# Side-chain swaps in a nanobody against a DUF6483 family protein

The target, a DUF6483 family protein from Thermocaproicibacter melissae: MFYENDWVMRQINMLVQFAARVIFHKDTVEYDIEDESNLTDTDDLYLKIQKLLQEGKICEAEDLLFENRSDTEAYLTLALDFYQKLSKMSDEELEQHNFSRQEIYDGLKEVLFRFKGMPELPVEL

The starting nanobody: DVQLQASGGGSVQAGGSLRLSCVASQNNFRFVRMGWYRQVPGSQRERVALILGELKYYAGSVEGRFTISRDNAKNSIYLQMNNLKPEDSAVYYCRAYDDNSYWGQGTQVTVSS

Structure prediction before any mutation:
């Protein structure tokens, strides 16, 4: 059964839209590999994270994301994509993998607060 | 370079309690994100608790029994482990993040049935 916290979801969506508009001048962002014949370091990170997510290893995927933190727009896109995908999981699915919807919001805030070039966020850390 | 020292492990009977400590060589105020992990031989480390500023998160298997806390004045985080079970036996590690990530040395926790 799908289970969702409306307030936390609204905060996650607001932060993603804020970053998308301020940094990328878009309504949404999604990570795409631009050249499969010439993978970047961020492309490799994305693939490792997707594999961990497919295996239900959400905490490990988040750990890998923070371990490889960067001030590049590619990294920010990857991080936004990561938390958006997690936000579409049910509360039960997140809990089964030792994660929570509140952690999505707080992890996303941390990524945005750390990103050089991000203006002042509409929320406090 | 930052060093983390974890301590407080030991042997205890099931149902008992232990308190782990992790001291950073620098001001813990710098580290917004810190956590406790555990590892049994042959497995990958799993995150059991995370502290993000004042916010606390736990693995489902330890929720209600473990409490993470921090004391910024002492550059320390703690893990209070209550109602311990044999499946909690592992080497426990602390971790901190800034622009890099740092691991403490492990401290062994052994819970007898």
């Amino acid at each position: 059964m799908f289970y969702e916290n409306d307030w936390v979801m609204r905060q996650i969506n607001m932060l993603v839209q804020f970053a998308a508009r301020v940094i990328f001048h878009k309504d949404t962002v999604e990570y795409d590999i631009e050249d499969e014949s010439n993978l970047t370091d961020t492309d490799d990170l994305y693939l490792k994270i997707q594999k961990l997510l497919q295996e239900g290893k959400i905490c490990e995927a988040e750990d890998l994301l923070f371990e490889n933190r960067s001030d590049t727009e590619a990294y920010l896109t990857l991080a936004l994509d990561f938390y958006q995908k997690l936000s579409k999981m049910s509360d039960e699915e997140l809990e089964q993998h030792n994660f929570s919807r509140q952690e999505i919001y707080d992890g996303l805030k941390e990524v945005l607060f750390r990103f050089k070039g991000m203006p002042e966020l509409p929320v406090e850390l | 370079d930052v060093q983390l020292q974890a301590s407080g492990g030991g042997s205890v009977q099931a149902g008992g309690s232990l308190r782990l400590s992790c001291v950073a060589s620098q001001n813990n105020f710098r580290f917004v994100r810190m956590g406790w992990y555990r590892q049994v031989p042959g497995s990958q480390r799993e995150r059991v608790a995370l502290i993000l500023g004042e916010l606390k998160y736990y693995a489902g298997s330890v929720e209600g029994r473990f409490t993470i806390s921090r004391d910024n004045a002492k550059n320390s985080i703690y893990l209070q482990m209550n109602n311990l079970k044999p499946e909690d036996s592992a080497v426990y590690y602390c971790r901190a993040y800034d622009d890099n990530s740092y691991w403490g040395q492990g401290t062994q926790v052994t819970v007898s049935s």

Every structure and outcome described here was predicted, and none was measured. Residues are numbered sequentially along each chain, not by an antibody scheme.

The target site was largely helical and acidic. Its Glu62, Asp63, Glu67 and Glu103 formed salt bridges with a group of binder arginines at positions 33, 47 and 95, while its Phe66 offered a nonpolar surface. The binder's CDR2 lay over target Gln102, Glu103 and Asp106. Each design was made from, and compared with, the best one so far, called the template.

## Val32Tyr + Tyr57Arg

When Val32Tyr + Tyr57Arg was modeled, the complex was about as stable as before, so the starting nanobody remained the template. In CDR1, Tyr32 reached target Arg114, whereas valine had lacked a steady partner. In CDR2, Arg57 traded the tyrosine's contact with target Gln102 and hydrogen bond to Asp106 for salt bridges to Glu62 and Glu103. Contacts lost by binder Leu52, Tyr97 and Asp99 may have offset these gains.

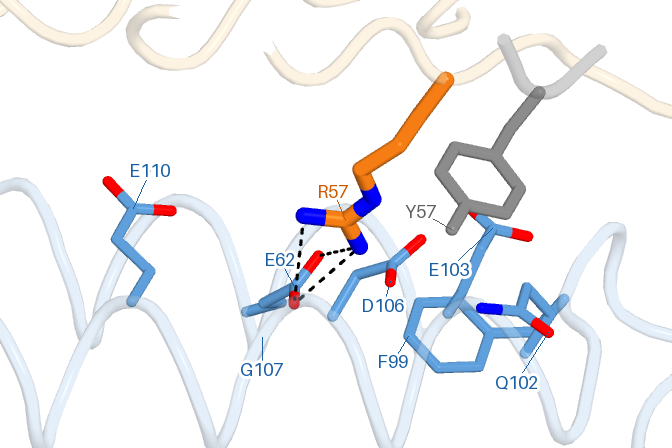
Tyr57Arg, with the old side chain in gray, the new in orange and target residues, including Glu62, Glu103 and Asp106, in blue. These views use one predicted model apiece and draw its polar contacts as dashes; the description keeps to bonds found in a majority of the models.

## Arg33Ile + Asp99Trp

The predicted effect of Arg33Ile + Asp99Trp was reduced target engagement, and the template was kept. Arg33 in CDR1 had paired with target Glu62, and Asp99 in CDR3 with target Arg69. Neither hydrophobic replacement can form a salt bridge, but the design could not be placed reliably on the target, so its contacts remained unknown.

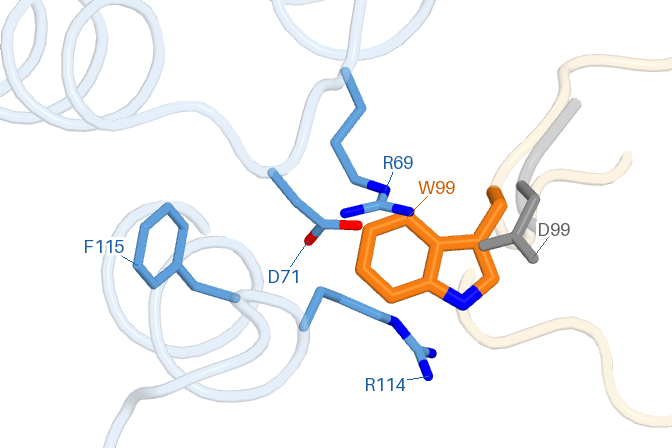
Asp99Trp, laid onto the template's pose, near target Arg69 and Arg114.

## Arg33His + Leu50Arg

With Arg33His + Leu50Arg, the binder was predicted to perform like the template, which stayed in place. His33 still rested against target Phe66 but lost the salt bridge to Glu62. In CDR2, where leucine had only grazed target Glu103, Arg50 paired with both Glu62 and Glu103. The positive charge had in effect moved, and one swap may have compensated for the other.

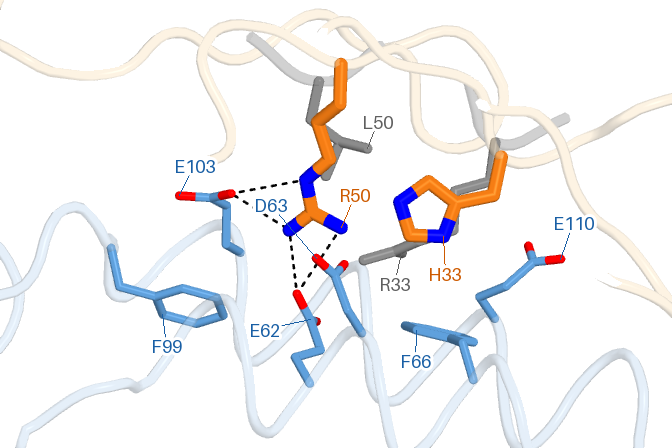
Arg33His + Leu50Arg beside target Glu62, Phe66 and Glu103.

## Leu55Asn

Swapping in Leu55Asn gave a far stronger predicted binder, which became the template. Leucine at this CDR2 position had pressed against target Asp106, and asparagine hydrogen-bonded to it instead. The two side chains are similar in size, so the gain probably came from giving the carboxylate a polar partner in place of hydrocarbon. It came despite the loss of binder Arg47's salt bridge to target Asp63.

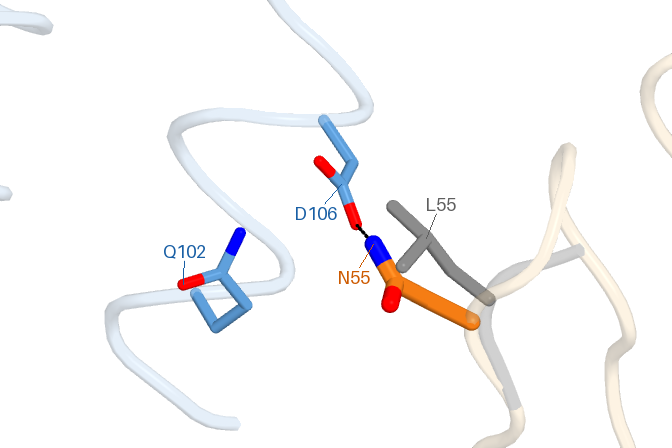
Leu55Asn beside target Gln102 and Asp106.

## Val32Ile + Leu52Val

Val32Ile + Leu52Val merited a look because it greatly improved predicted binding, and both swaps joined Asn55 in the template. Each kept its predecessor's partner: target Leu125 for Ile32, and target Asp106 for Val52 in CDR2. Nearby, binder Asn55 now also nestled against Asp106, and binder Tyr57 gained a hydrogen bond to the backbone of target Gln102. The shorter valine may have let CDR2 settle closer, although neither swap could be credited alone.

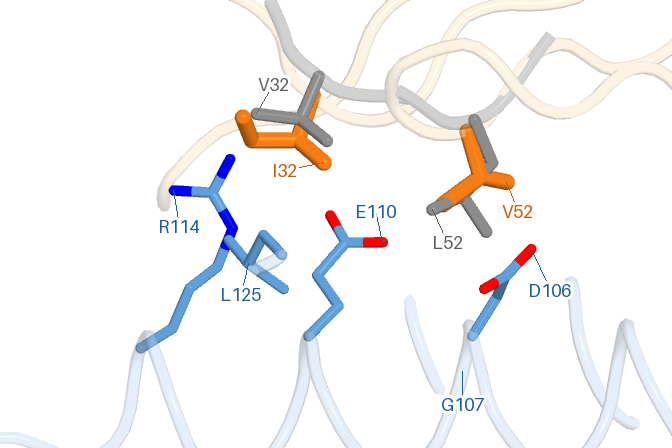
Val32Ile + Leu52Val with target Asp106, Glu110 and Leu125.

## Tyr57Thr

When Tyr57Thr was modeled, the complex was strongly destabilized, and the swap was dropped. Tyrosine had lain across target Gln102 and Glu103, hydrogen-bonding to the Gln102 backbone and to Asp106. Threonine reached only Glu103. It formed a hydrogen bond there, but this apparently could not replace the span of the larger side chain.

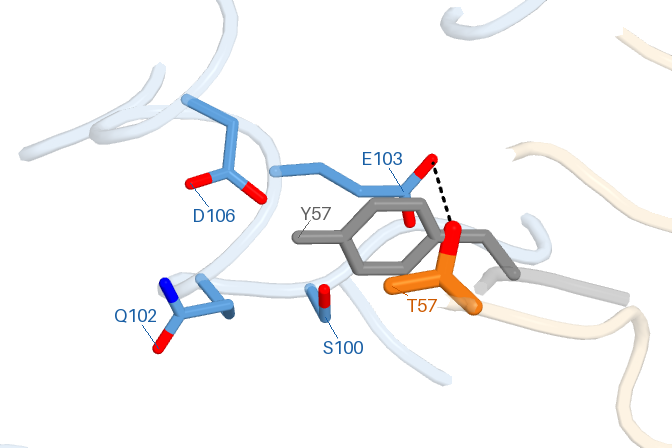
Tyr57Thr with target Gln102, Glu103 and Asp106.

## Arg95Lys + Tyr97Asp

Arg95Lys + Tyr97Asp left computed engagement comparable to the template's and was not carried forward. In CDR3, Lys95 kept the salt bridge to target Glu67 and added one to Asp63. Asp97 lost the tyrosine's hydrogen bond to Asp63 and only brushed target Phe66 and Arg114. Binder Arg33, which in the template also reached target Glu110, exchanged that partner for Asp63. The clustered acids seemed to allow alternative pairings of similar value.

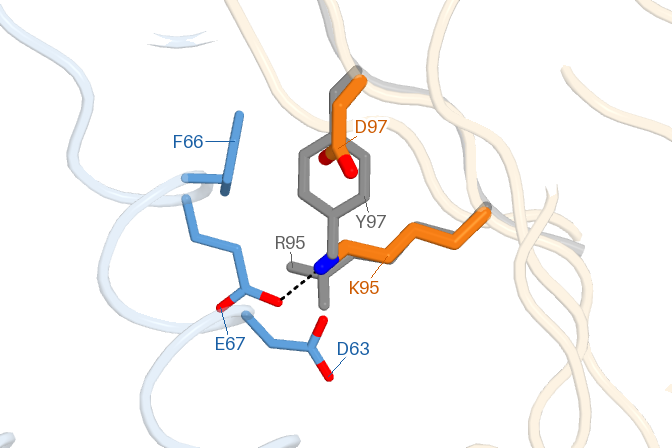
Arg95Lys + Tyr97Asp facing target Asp63, Phe66 and Glu67.

## Ile32Phe

The Ile32Phe design was predicted to match the template, which was retained. Phenylalanine preserved the contact with target Leu125 and extended to Glu110, while binder Val52 lost touch with target Asp106. This CDR1 position appeared to have room for a ring without profiting from one.

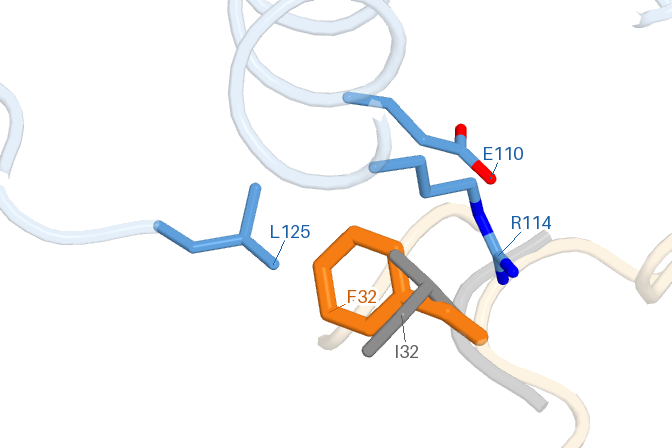
Ile32Phe among target Glu110, Arg114 and Leu125.

## Arg33Asn + Val52Lys

With Arg33Asn + Val52Lys swapped in, the nanobody ended up a far weaker predicted binder, and the template stood. Arg33 had bridged target Glu62 and Glu110, and Val52 had touched target Asp106. No dependable pose emerged to show what replaced these contacts. A short, neutral asparagine would be expected to forfeit the bridges, but either swap could have caused the decline.

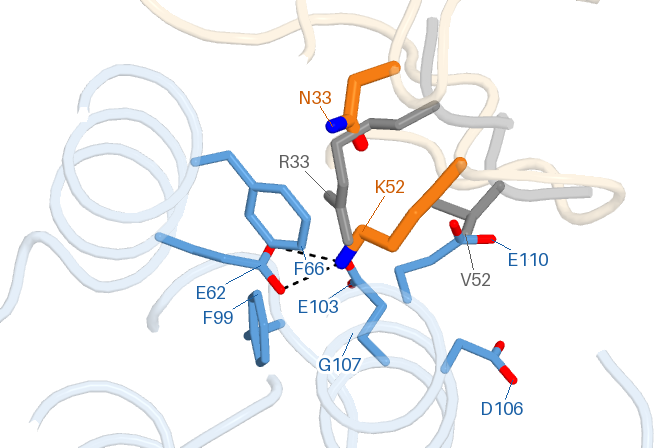
Arg33Asn + Val52Lys with target Glu62, Phe66, Asp106 and Glu110.

## Tyr57Leu

Tyr57Leu was instructive because it severely impaired predicted binding, and it was set aside. Leucine leaned on target Glu103 but lost the contact with Gln102 and the tyrosine's hydrogen bonds. Like threonine, it covered only part of this helical surface, suggesting that hydrophobicity was no substitute for reach and shape.

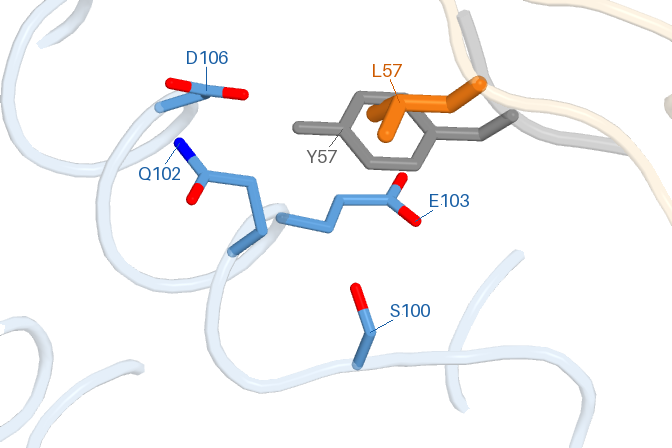
Tyr57Leu next to target Gln102, Glu103 and Asp106.

## Val52Lys

When Val52Lys was modeled alone, the complex was greatly destabilized, so the template kept valine. Lysine touched target Asp106 but formed no salt bridge, despite its acidic surroundings. Binder Asn55 lost its close fit against Asp106, and binder Tyr57 its bond to the target Gln102 backbone. The long, charged side chain probably disturbed the seating of CDR2, a cost that new CDR3 contacts did not repay.

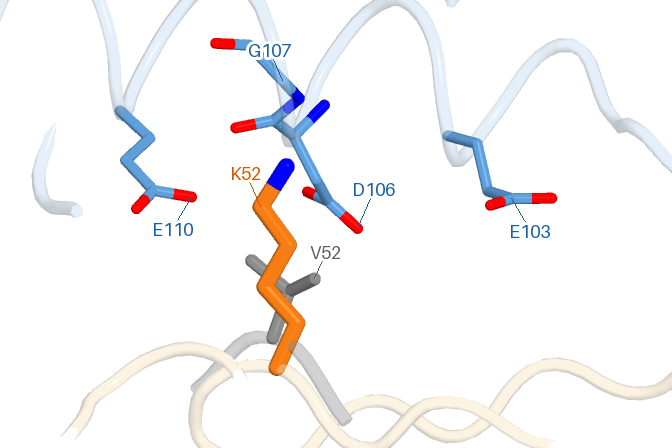
Val52Lys near target Glu103, Asp106 and Glu110.

## Tyr57Phe

Tyr57Phe had little effect on predicted engagement, and the template kept tyrosine. Without the hydroxyl, the hydrogen bonds to target Asp106 and the Gln102 backbone disappeared, but the ring still covered Gln102 and Glu103. Set beside the threonine and leucine designs, this implied that the ring supplied most of tyrosine's contribution.

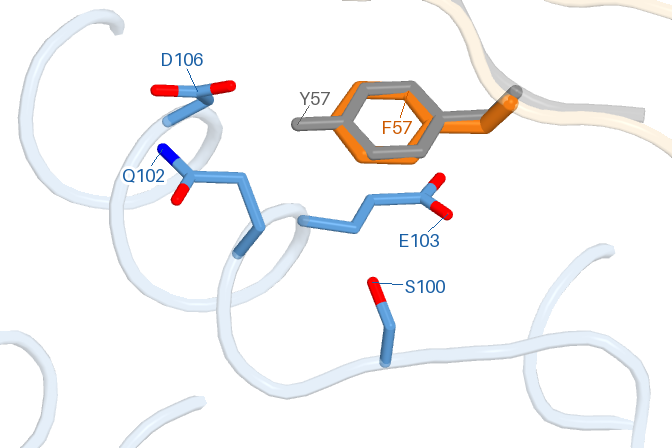
Tyr57Phe alongside target Gln102, Glu103 and Asp106.

## Leu50Gln + Asn55Leu

With Leu50Gln + Asn55Leu, the binder was predicted to underperform the template by a wide margin, and neither swap was kept. Gln50, like leucine, only skimmed the target's acids. Restoring Leu55 removed the hydrogen bond to target Asp106, and binder Tyr57 lost its bond to the target Gln102 backbone. The earlier single swap pointed to position 55 as the likely cause, although Gln50 may have contributed.

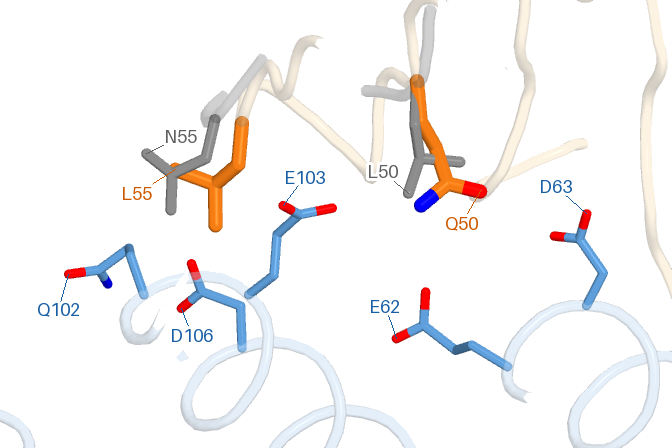
Leu50Gln + Asn55Leu with target Glu62, Glu103 and Asp106.

## Arg33Leu

Swapping in Arg33Leu produced a much weaker binder in the model, and arginine was retained. Leucine maintained the nonpolar contact with target Phe66 but could not pair with Glu62 or Glu110. Binder Tyr97 also lost its hydrogen bond to target Asp63. Covering Phe66 thus seemed insufficient without a charge for the flanking glutamates.

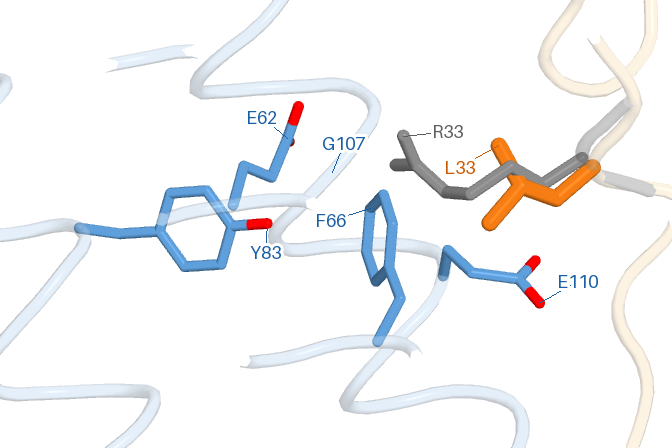
Arg33Leu amid target Glu62, Phe66 and Glu110.

## Arg33His

Arg33His alone deserved attention because it impaired predicted binding, leaving the template unchanged. Histidine, shorter than arginine and mostly neutral, stayed against target Phe66 but gave up Glu62 and Glu110. Contacts also loosened in CDR2 and shifted in CDR3. The result supported the idea that Arg50 had earlier compensated for this swap, although the templates differed.

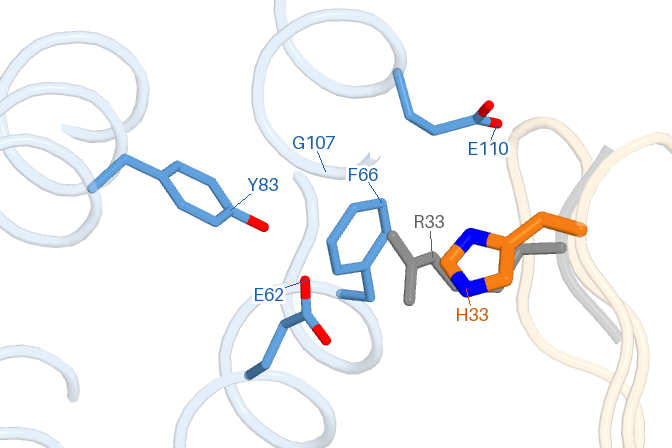
Arg33His with target Glu62, Phe66 and Glu110.

## Gly53Phe

When Gly53Phe was modeled, the complex was stabilized, and this design became the template. Glycine at this CDR2 position had made no lasting contact. The new ring lay against target Lys109, Glu110 and Leu125, and binder Ile32 gained contact with target Arg114. Lysine and glutamate carry their charges on hydrocarbon stems, which together with the leucine probably gave the ring a nonpolar ledge.

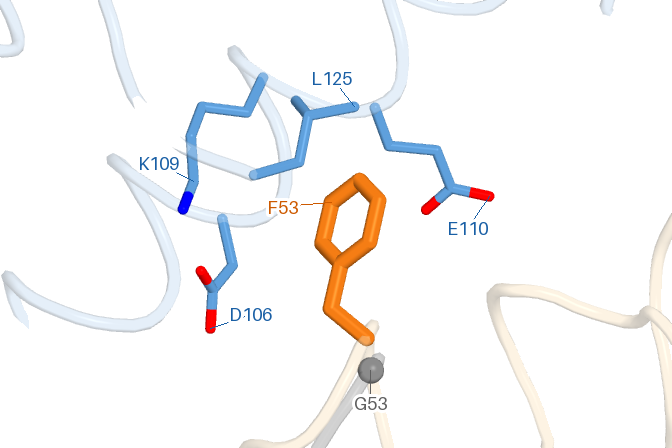
Gly53Phe beside target Lys109, Glu110 and Leu125.

## Phe53Arg + Asp99Tyr

Phe53Arg + Asp99Tyr reduced computed engagement relative to the template and was not adopted. Arg53 exchanged the ring's contacts for a hydrogen bond to the backbone of target Leu125. Tyr99 rested against target Arg69 and Arg114, where aspartate had formed salt bridges. Lost packing, lost charge pairing or both could have explained the result.

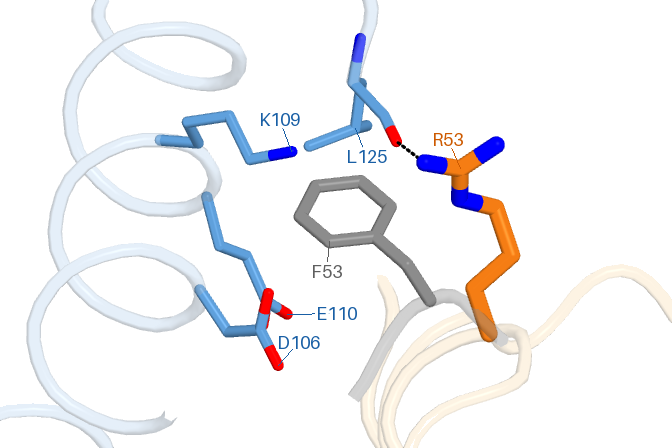
Phe53Arg near target Lys109, Glu110 and Leu125.

## Val32Ile + Leu52Val + Gly53Phe + Leu55Asn

The best design of the series carried these four swaps and was predicted to bind far better than the starting nanobody.

Its sequence: DVQLQASGGGSVQAGGSLRLSCVASQNNFRFIRMGWYRQVPGSQRERVALIVFENKYYAGSVEGRFTISRDNAKNSIYLQMNNLKPEDSAVYYCRAYDDNSYWGQGTQVTVSS

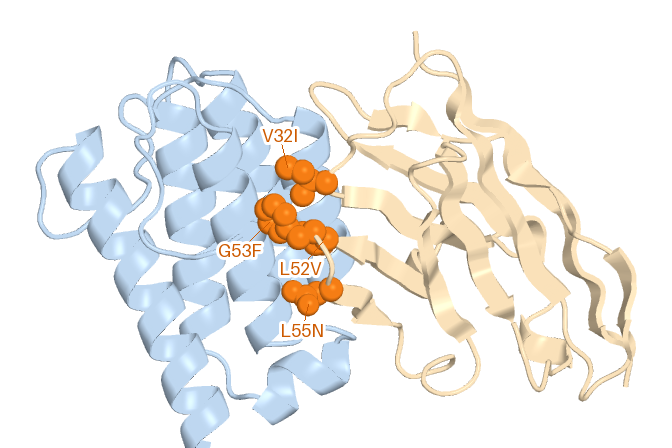
The whole complex, with the target in pale blue, the binder in pale orange and the side chains that differ from the start as orange spheres.

## What the target wants from a binder

The predictions favored positive charge that could pair with the target's acids: binder Arg33 with Glu62 and Glu110, and binder Arg95 with Glu67. Lysine served at position 95 when accompanied by Tyr97Asp. Binder Asp99 supplied the opposite charge for target Arg69 and Arg114, though it was never varied alone. The binder's framework residues Tyr37 and Arg47 engaged target Asp63 and were not varied.

In CDR2, the predictions favored a hydrogen-bond donor at position 55 for target Asp106, a phenyl ring at 53, and tyrosine or phenylalanine at 57, where arginine was also tolerated in one paired swap. Compact Val52 was favored together with Ile32 in CDR1.

The choices to avoid were leucine at binder position 55, threonine or leucine at 57, and removal of Arg33's charge without a replacement nearby. Lysine at 52 was also strongly disfavored, suggesting that even on an acidic surface a positive side chain needs both room and a partner.